Designing a minibinder against the chromophore lyase CpcS/CpeS

A phenylalanine stood out on the strands that formed this site, an aromatic ring flanked by aliphatic side chains, with a more polar, charged stretch nearby. The target was the chromophore lyase CpcS/CpeS from Cyanobacteriota, and the binder was a 64-residue miniprotein. All structures were computer models, and every effect on binding was predicted by scoring their interfaces, with nothing measured.

Target sequence: MGIVDLQNFFQCCVGDWITERTYHYLSQSLVERSRTTFRVDPITSDLKQRVLDDNQYSAAVSSLEELPGFRLGFHTVSETGEEVSQELRMLFVPQQQQGTTLAGDYLRDRAYEEDRPIVSQFRYDTSCQELLMTTPYTRVVSVDSITLINPELRIRSILNYQRPQAGPLDTLLLAGFGVEQKAC

Starting design: MSRRGRRRRVELSPFFRTPEGFEELARLAKEEYAENPGLSPEEYLDIYEELFEKLDEKHRRRER

In silico complex, binder last:
Amino acid sequence: MGIVDLQNFFQCCVGDWITERTYHYLSQSLVERSRTTFRVDPITSDLKQRVLDDNQYSAAVSSLEELPGFRLGFHTVSETGEEVSQELRMLFVPQQQQGTTLAGDYLRDRAYEEDRPIVSQFRYDTSCQELLMTTPYTRVVSVDSITLINPELRIRSILNYQRPQAGPLDTLLLAGFGVEQKAC
Amino acid sequence: MSRRGRRRRVELSPFFRTPEGFEELARLAKEEYAENPGLSPEEYLDIYEELFEKLDEKHRRRER
């Protein structure tokens, strides 16, 4: 079942990571290259419940323990030297599977970028170990992917689009690309 | 630990202002990385930037 495949994908991701990233800010014709470290940890059942509660998620969930998810911890150092540590908790609620693709909702805790919960969508392709996350903010739709190349190397690709009143996503605002390597 | 790098100005061909540009670049990078294990994140991203420059130049020539 595709849920087990996604659980295994996240288990492979547990650990500490060093990432080298590039971001193209298309409206500003700017590019930035940066370095980040982060940590992925398993998520516990009590934190899964907190994520569901934070999002007021009402869809039926048959088994909390089986829902895939993770904790993401990172430490940010600004250009002025100020340091901030943050943790995000993400939970994935599968709703359907078609062939090698598992799809459904994904949820984040307290680190809202809007003044209300955002229920977003995911697709996981077991054939290429690629997780795609689509987050429809008020003014922007973010399409993020994570691809596991091997147990110690993954790629993150981020495309931020201006959210249209109607129709397709065709106005690209930001393109990000990250190479992420597991540290010891 | 996260560090913001220095920003620089880059003018892009119209190809990279569409979804196809960066999607194709990511695809090419993934293929290259699968064939070249054991590099550092910096070396992998250097490869990405080289692929970017080649693809951007290719589409500038096609538009001339």

In the starting model, the binder's second and third helices covered that phenylalanine, Phe177, along with the target's Ile155 and Val179. The binder's N-terminal segment paired through its backbone with the target strand running from Ser29 to Arg35. Each round applied edits to the working design, the best found up to then.

Round 1 combined R3Q, A29I and L45R, and the modelled interface deteriorated sharply. Leu45, on the binder's third helix, had rested against the target's Glu20, Arg21, Thr22, Arg33, Phe177 and Val179, whereas arginine only grazed Arg33. Gln3 lost the backbone bond to the target's Arg35, and Ile29 shifted from the target's Phe177 to Ile155. A positive charge beside Arg33 may have been unwelcome, but no edit was isolated. All three were dropped.

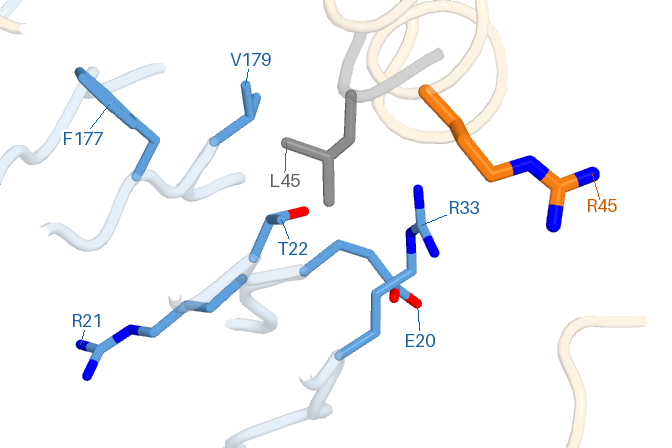
L45R, with the old side chain gray, the new one orange and the target's residues blue, including Glu20, Arg33 and Phe177. The close-ups each come from a single predicted structure, whose polar contacts are dashed; some don't hold up in repeat predictions, and the text doesn't count them.

Round 2 tried R8H, R9K and F16V, which left the score about level. His8 kept the backbone pairing with the target's Val31, a bond that needs no particular side chain. Lys9 settled against the target's Leu30, while Val16 gave up only marginal contacts. The working design was unchanged.

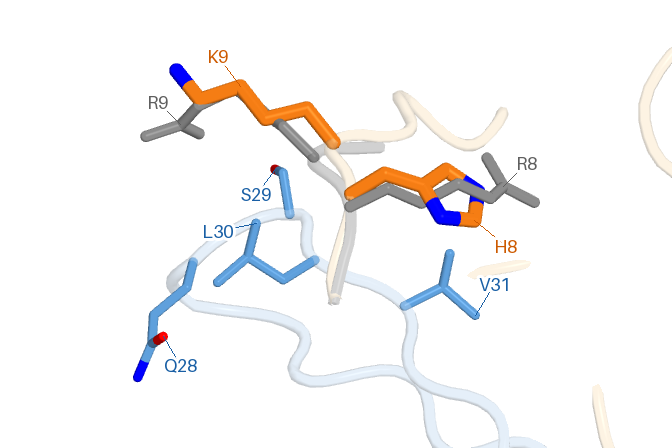
R8H and R9K beside the target's Gln28, Ser29, Leu30 and Val31.

Round 3 made the single edit G5S, which was superior by the score. Gly5, in the binder's N-terminal loop, had shared a backbone hydrogen bond with the target's Arg33. Serine instead hydrogen-bonded to the target's Glu32 and lay against Ser34, while the binder's first three residues lost some contacts. A small polar side chain probably suited this polar strand, and it may also have restrained the loop. G5S was carried forward.

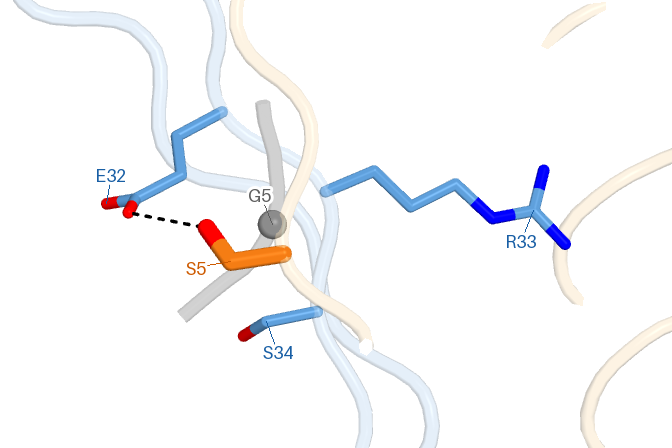
G5S with the target's Glu32, Arg33 and Ser34.

With R6N, Y44R and L45H in round 4, the design was far inferior by the score. Asn6 preserved a backbone bond to the target's Arg33. Arg44 stayed on the target's Leu153 and Val179 and added a hydrogen bond to Gln181. His45 bonded to the target's Thr22 but no longer reached Phe177. The new bonds perhaps failed to repay the cost of placing polar groups against a hydrophobic surface, and the set was discarded.

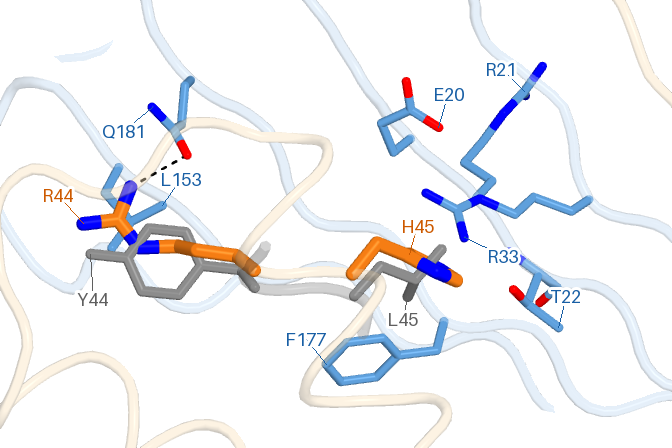
L45H and Y44R near the target's Thr22, Arg33, Leu153, Phe177 and Gln181.

Round 5 brought L12I, A34Q and Y48V, and the modelled interface deteriorated severely. The binder's Tyr48 had covered the target's Thr22 and Phe177, while its Leu12 and Ala34 had scarcely met the target. The edited binder could not be placed reliably, so there were no new contacts to explain the result. None of the edits was kept.

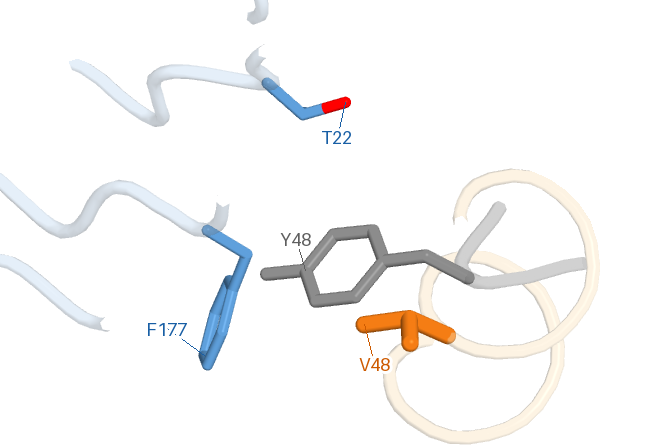
Y48V with the target's Thr22 and Phe177.

R8Y, alone in round 6, was inferior by the score and was set aside. Tyrosine made the same backbone bond and packing contact with the target's Val31 as arginine had. Farther away, the binder's Glu42 lost its contacts with the target's Glu20 and Arg33, but nothing at the edited position explained the decline.

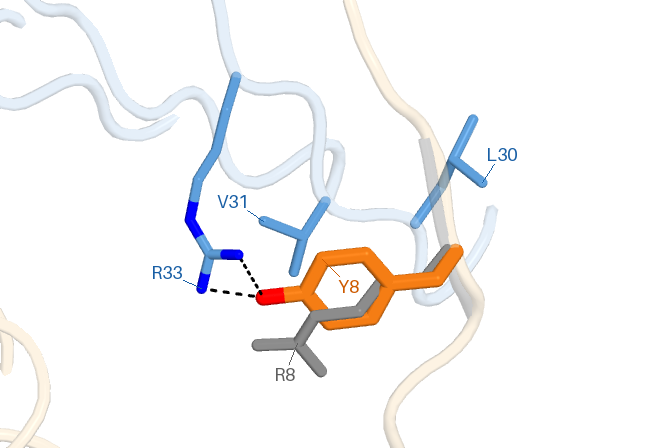
R8Y beside the target's Leu30, Val31 and Arg33.

Round 7 introduced L12Y, E23K and P41A, and the modelled interface improved. Leu12, in the loop after the binder's strand, had only brushed the target's His24 and Leu26. Tyrosine packed against both and against Ser29, and it hydrogen-bonded to His24 and the backbone of Leu30. A ring tipped with a hydroxyl seemed well matched to this partly polar patch.

Lys23 also reached the target's Leu159. Ala41, which has the backbone NH that proline lacks, formed a backbone bond to the target's Gln181 and touched Glu20 and Val179. The credit could not be divided, and all three edits joined the working design.

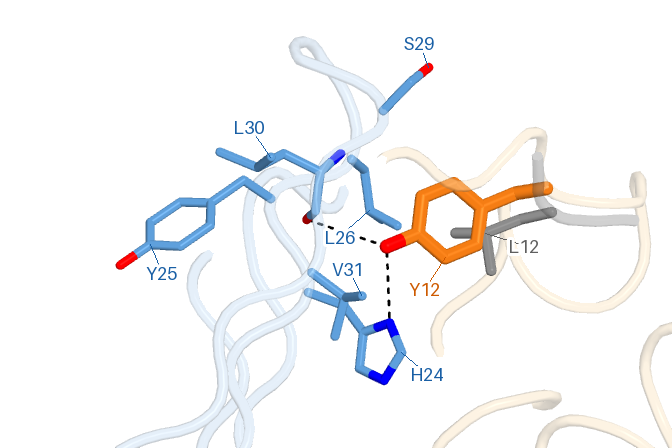
L12Y among the target's His24, Leu26, Ser29 and Leu30.

Round 8 applied R8Y to this new working design, and the score was essentially unchanged. Again the contacts with the target's Val31 were the same before and after. Tyrosine had offered no advantage in either background, and the binder retained Arg8.

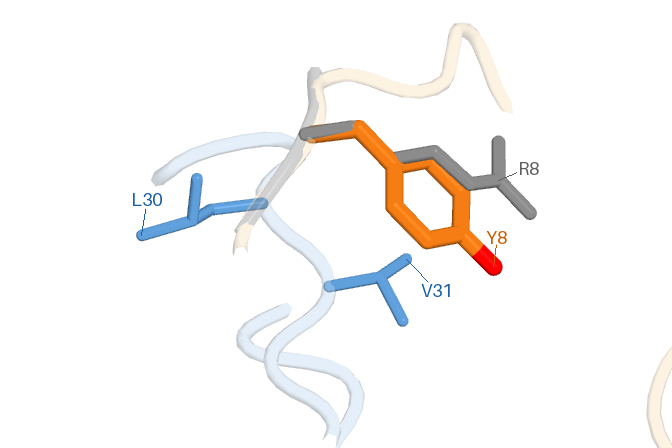
R8Y next to the target's Leu30 and Val31.

In round 9, P19G, Y33F and L45A gave a design superior by the score. Gly19 largely withdrew from the target's Tyr161 and Leu172, while the binder's Arg17 gained a backbone bond with Leu172, possibly because the loop could now relax. Phe33 kept tyrosine's contacts with the target's Ile155, Phe177 and Val179, a hydrophobic group with little evident use for a hydroxyl.

Ala45 touched only the target's Glu20, giving up Arg21, Thr22 and Arg33. Leucine's broad contact was therefore dispensable here, suggesting that any harm from arginine or histidine had come from their polarity or bulk. The three edits were adopted together, with their separate effects unknown.

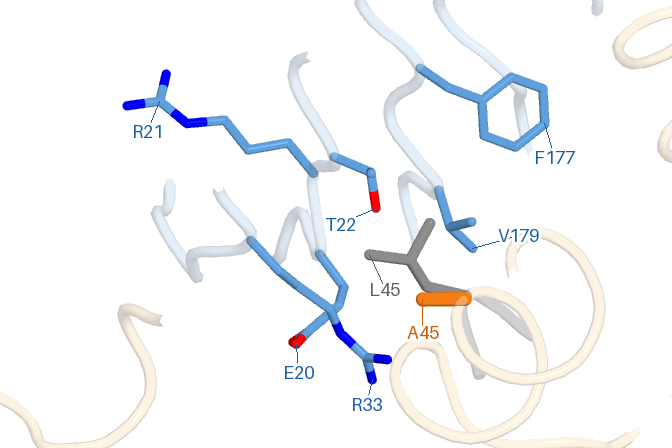
L45A with the target's Glu20, Arg21, Thr22 and Arg33.

Round 10 tested R4F, R17E and A41K, with no clear change in the score. Lys41 spread across the target from Ile18 to Glu20 and onto Val179 and Gln181, but it came near the like charge of Arg35. Phe4 lost its predecessor's packing on that arginine, and Glu17 lost the hydrogen bond to the target's Leu26 backbone. Gains and losses may have cancelled, and the edits were not retained.

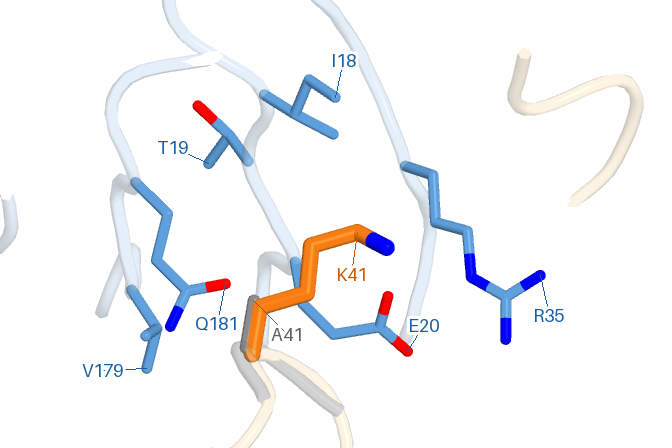
A41K near the target's Ile18, Thr19, Glu20, Arg35, Val179 and Gln181.

Y48N followed in round 11 and scored about the same as the working design. Asparagine still met the target's Phe177, though no longer Thr22. An aromatic ring thus appeared unnecessary at binder position 48, which cautioned against blaming round 5 simply on its removal. Tyr48 stayed.

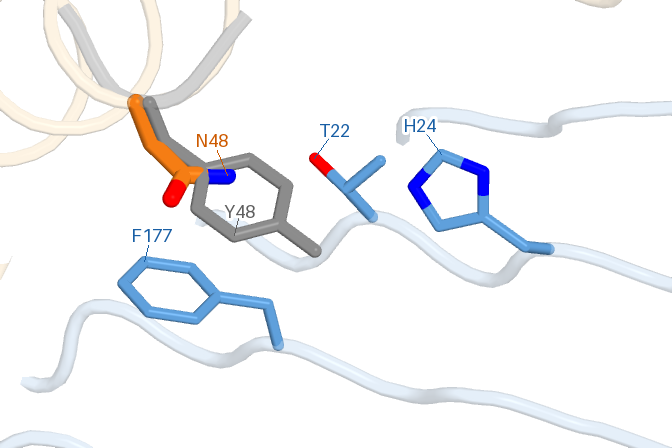
Y48N beside the target's Thr22, His24 and Phe177.

Round 12 made E42T, and the modelled interface neither improved nor deteriorated. Glu42, on the binder's third helix, had sat close to the like-charged Glu20 of the target. Threonine removed that pairing, hydrogen-bonded to the target's Glu20 and Arg35, and kept the backbone bond to Arg33. The contacts did not explain why this tidier chemistry earned nothing, and it was not adopted.

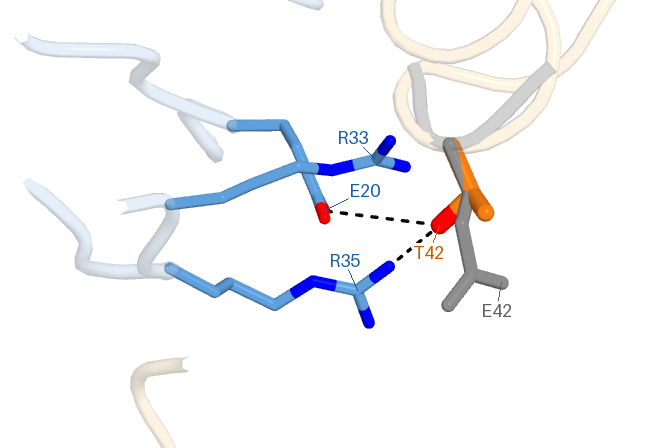
E42T with the target's Glu20, Arg33 and Arg35.

R4L, in round 13, made no real difference to the score. The binder's Arg4 had leaned on the target's Arg35, whereas leucine merely skimmed Ser34 and Arg35. That loop contact apparently contributed little, and the working design stood.

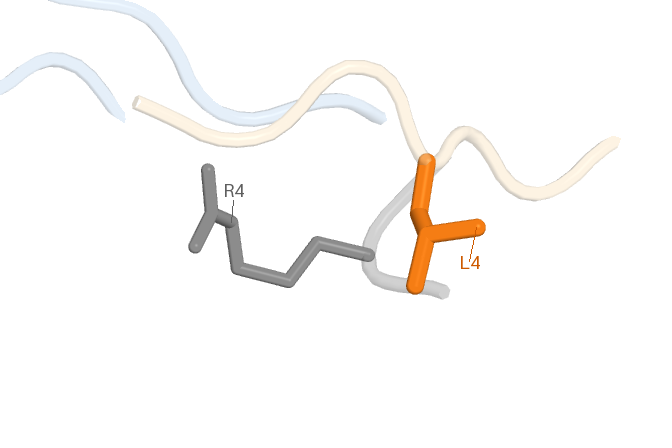
R4L, with the old binder laid onto the new pose and no target residue near enough to be drawn.

Round 14 tried R17Q, which was also neutral by the score. Glutamine, on the binder's first helix, lost the hydrogen bond to the target's Leu26 backbone but kept the main-chain bond with Leu172. As in round 10, the arginine side chain seemed optional, although it was left in place.

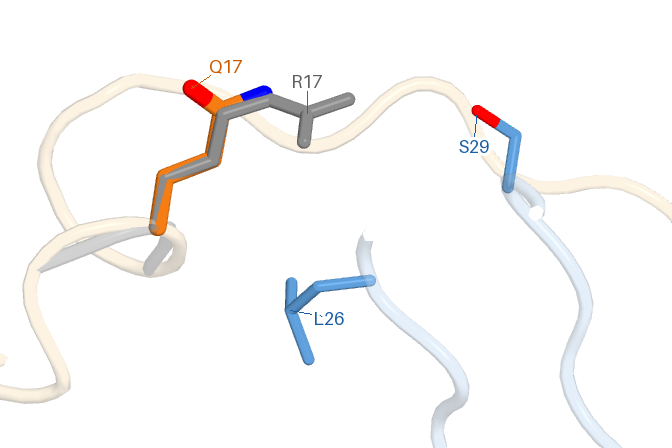
R17Q near the target's Leu26 and Ser29.

Round 15 joined F22E, K30A and F33W, and the modelled interface deteriorated greatly. Phe22, on the binder's second helix, had nestled among the target's His24, Leu26, Leu172 and Ala175. Glutamate left all but Ala175, touching Leu159 and bonding to Ser157 instead. Ala30 gave up lysine's salt bridge to the target's Glu130 and hydrogen bond to Thr147. Trp33 kept the old contacts and added the target's Leu153. The lost ring and lost charge pair were both plausible causes, and the set was rejected.

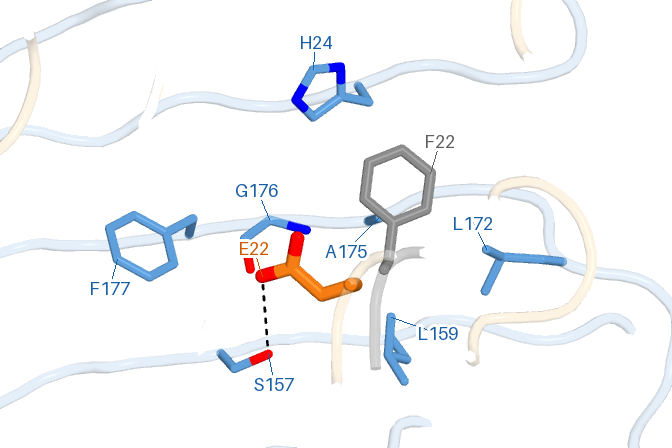
F22E among the target's His24, Ser157, Leu159, Leu172 and Ala175.

The edits of round 16, K23P, A26Q and F33W, were inferior by the score. Pro23 slipped away from the target's Leu159, and proline can also distort a helix. Gln26 gained hydrogen bonds to the target's Ser157 and the backbones of Ile158 and Gly176, while Trp33 added contact with Gly178. However, the binder's Tyr12 left the target's Leu26, and its Arg17 lost both hydrogen bonds. The larger side chains may have nudged the binder out of position. None was carried forward.

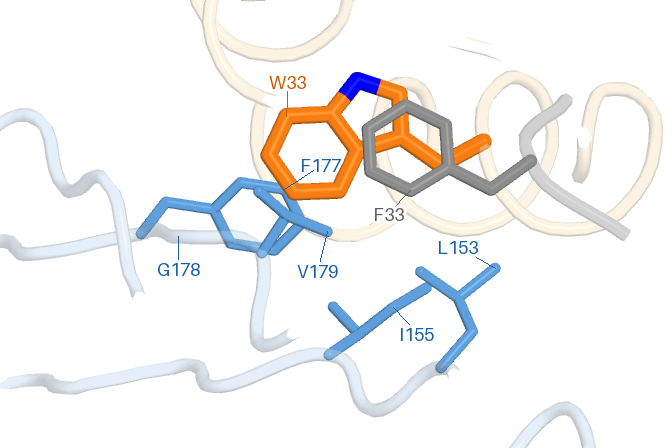
F33W against the target's Leu153, Ile155, Phe177, Gly178 and Val179.

Round 17 combined R4M, R6E and D46V, and the score held about steady. Glu6 kept the backbone bond to the target's Arg33 and removed a like-charge pairing with it, but Val46 surrendered a salt bridge to that same arginine. These changes may have offset each other, while Met4 made only glancing contact. The working design remained as it was.

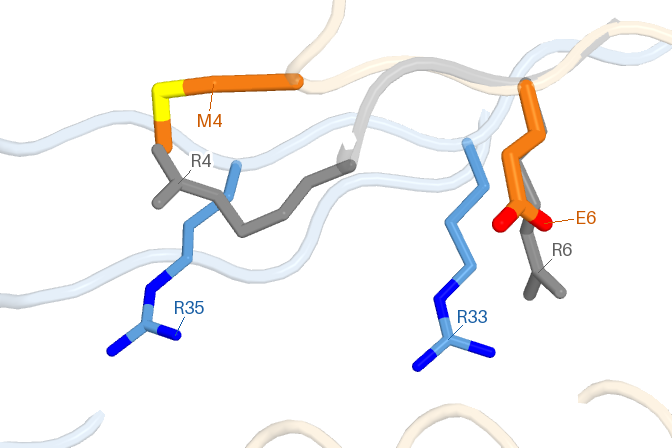
R6E and R4M beside the target's Arg33 and Arg35.

Round 18 made R17F, F22L and Y48I, a set far inferior by the score. Phe17 lay on the target's Leu26 but lost both of arginine's hydrogen bonds. Leu22 abandoned the pocket by the target's His24 and Leu172 for Leu159 and Phe177. Ile48 moved from the target's Thr22 toward Val179, and the binder's Phe33 came off Phe177. Hydrophobic character alone did not seem to preserve the fit, and the edits were dropped.

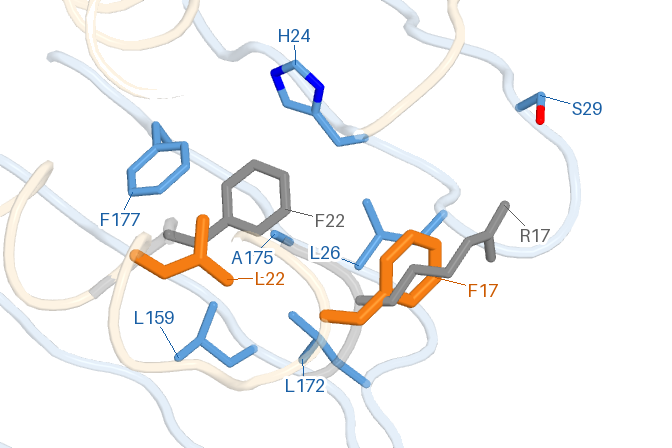
F22L and R17F with the target's His24, Leu26, Leu159, Leu172, Ala175 and Phe177.

The best design overall was the one from round 9, carrying G5S, L12Y, P19G, E23K, Y33F, P41A and L45A. It was far superior to the start by the score, and its interface was predicted with confidence.

Final design: MSRRSRRRRVEYSPFFRTGEGFKELARLAKEEFAENPGLSAEEYADIYEELFEKLDEKHRRRER

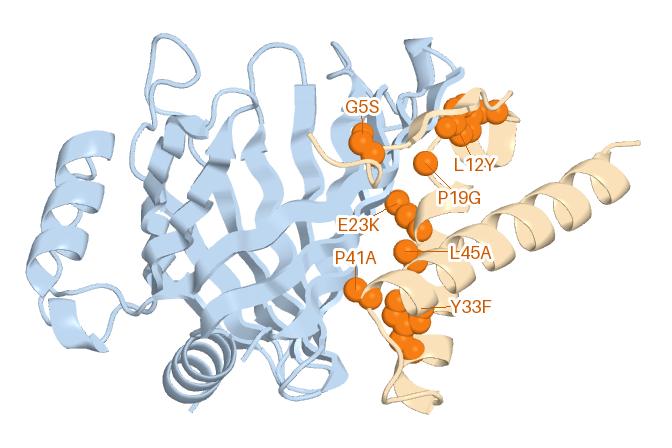
The whole final complex, with the target pale blue, the binder pale orange and the side chains that differ from the start as orange spheres.

The predictions favored a binder that paired its backbone with the target's Ser29, Val31 and Arg33 and covered the neighboring hydrophobic surface with well-fitted rings. These were Phe22 by the target's Leu26 and Leu172, Phe33 over Ile155, Phe177 and Val179, and Tyr44 on Leu153 and Val179. Tyr12 supplied both packing and hydrogen bonds near the target's His24, and Lys30 supplied a positive charge for Glu130. Small side chains suited binder positions 5, 41 and 45, although only Ser5 had a benefit predicted in isolation. Positions 4, 17 and 42 tolerated some substitution without gain.

The predictions argued against replacing the binder's Phe22 or Lys30, and against tryptophan at 33, arginine at 44, arginine or histidine at 45, and the beta-branched valine or isoleucine at 48. Each of these warnings came from combined edits and so remained tentative. Extra hydrogen bonds alone did not reliably improve the modelled interface.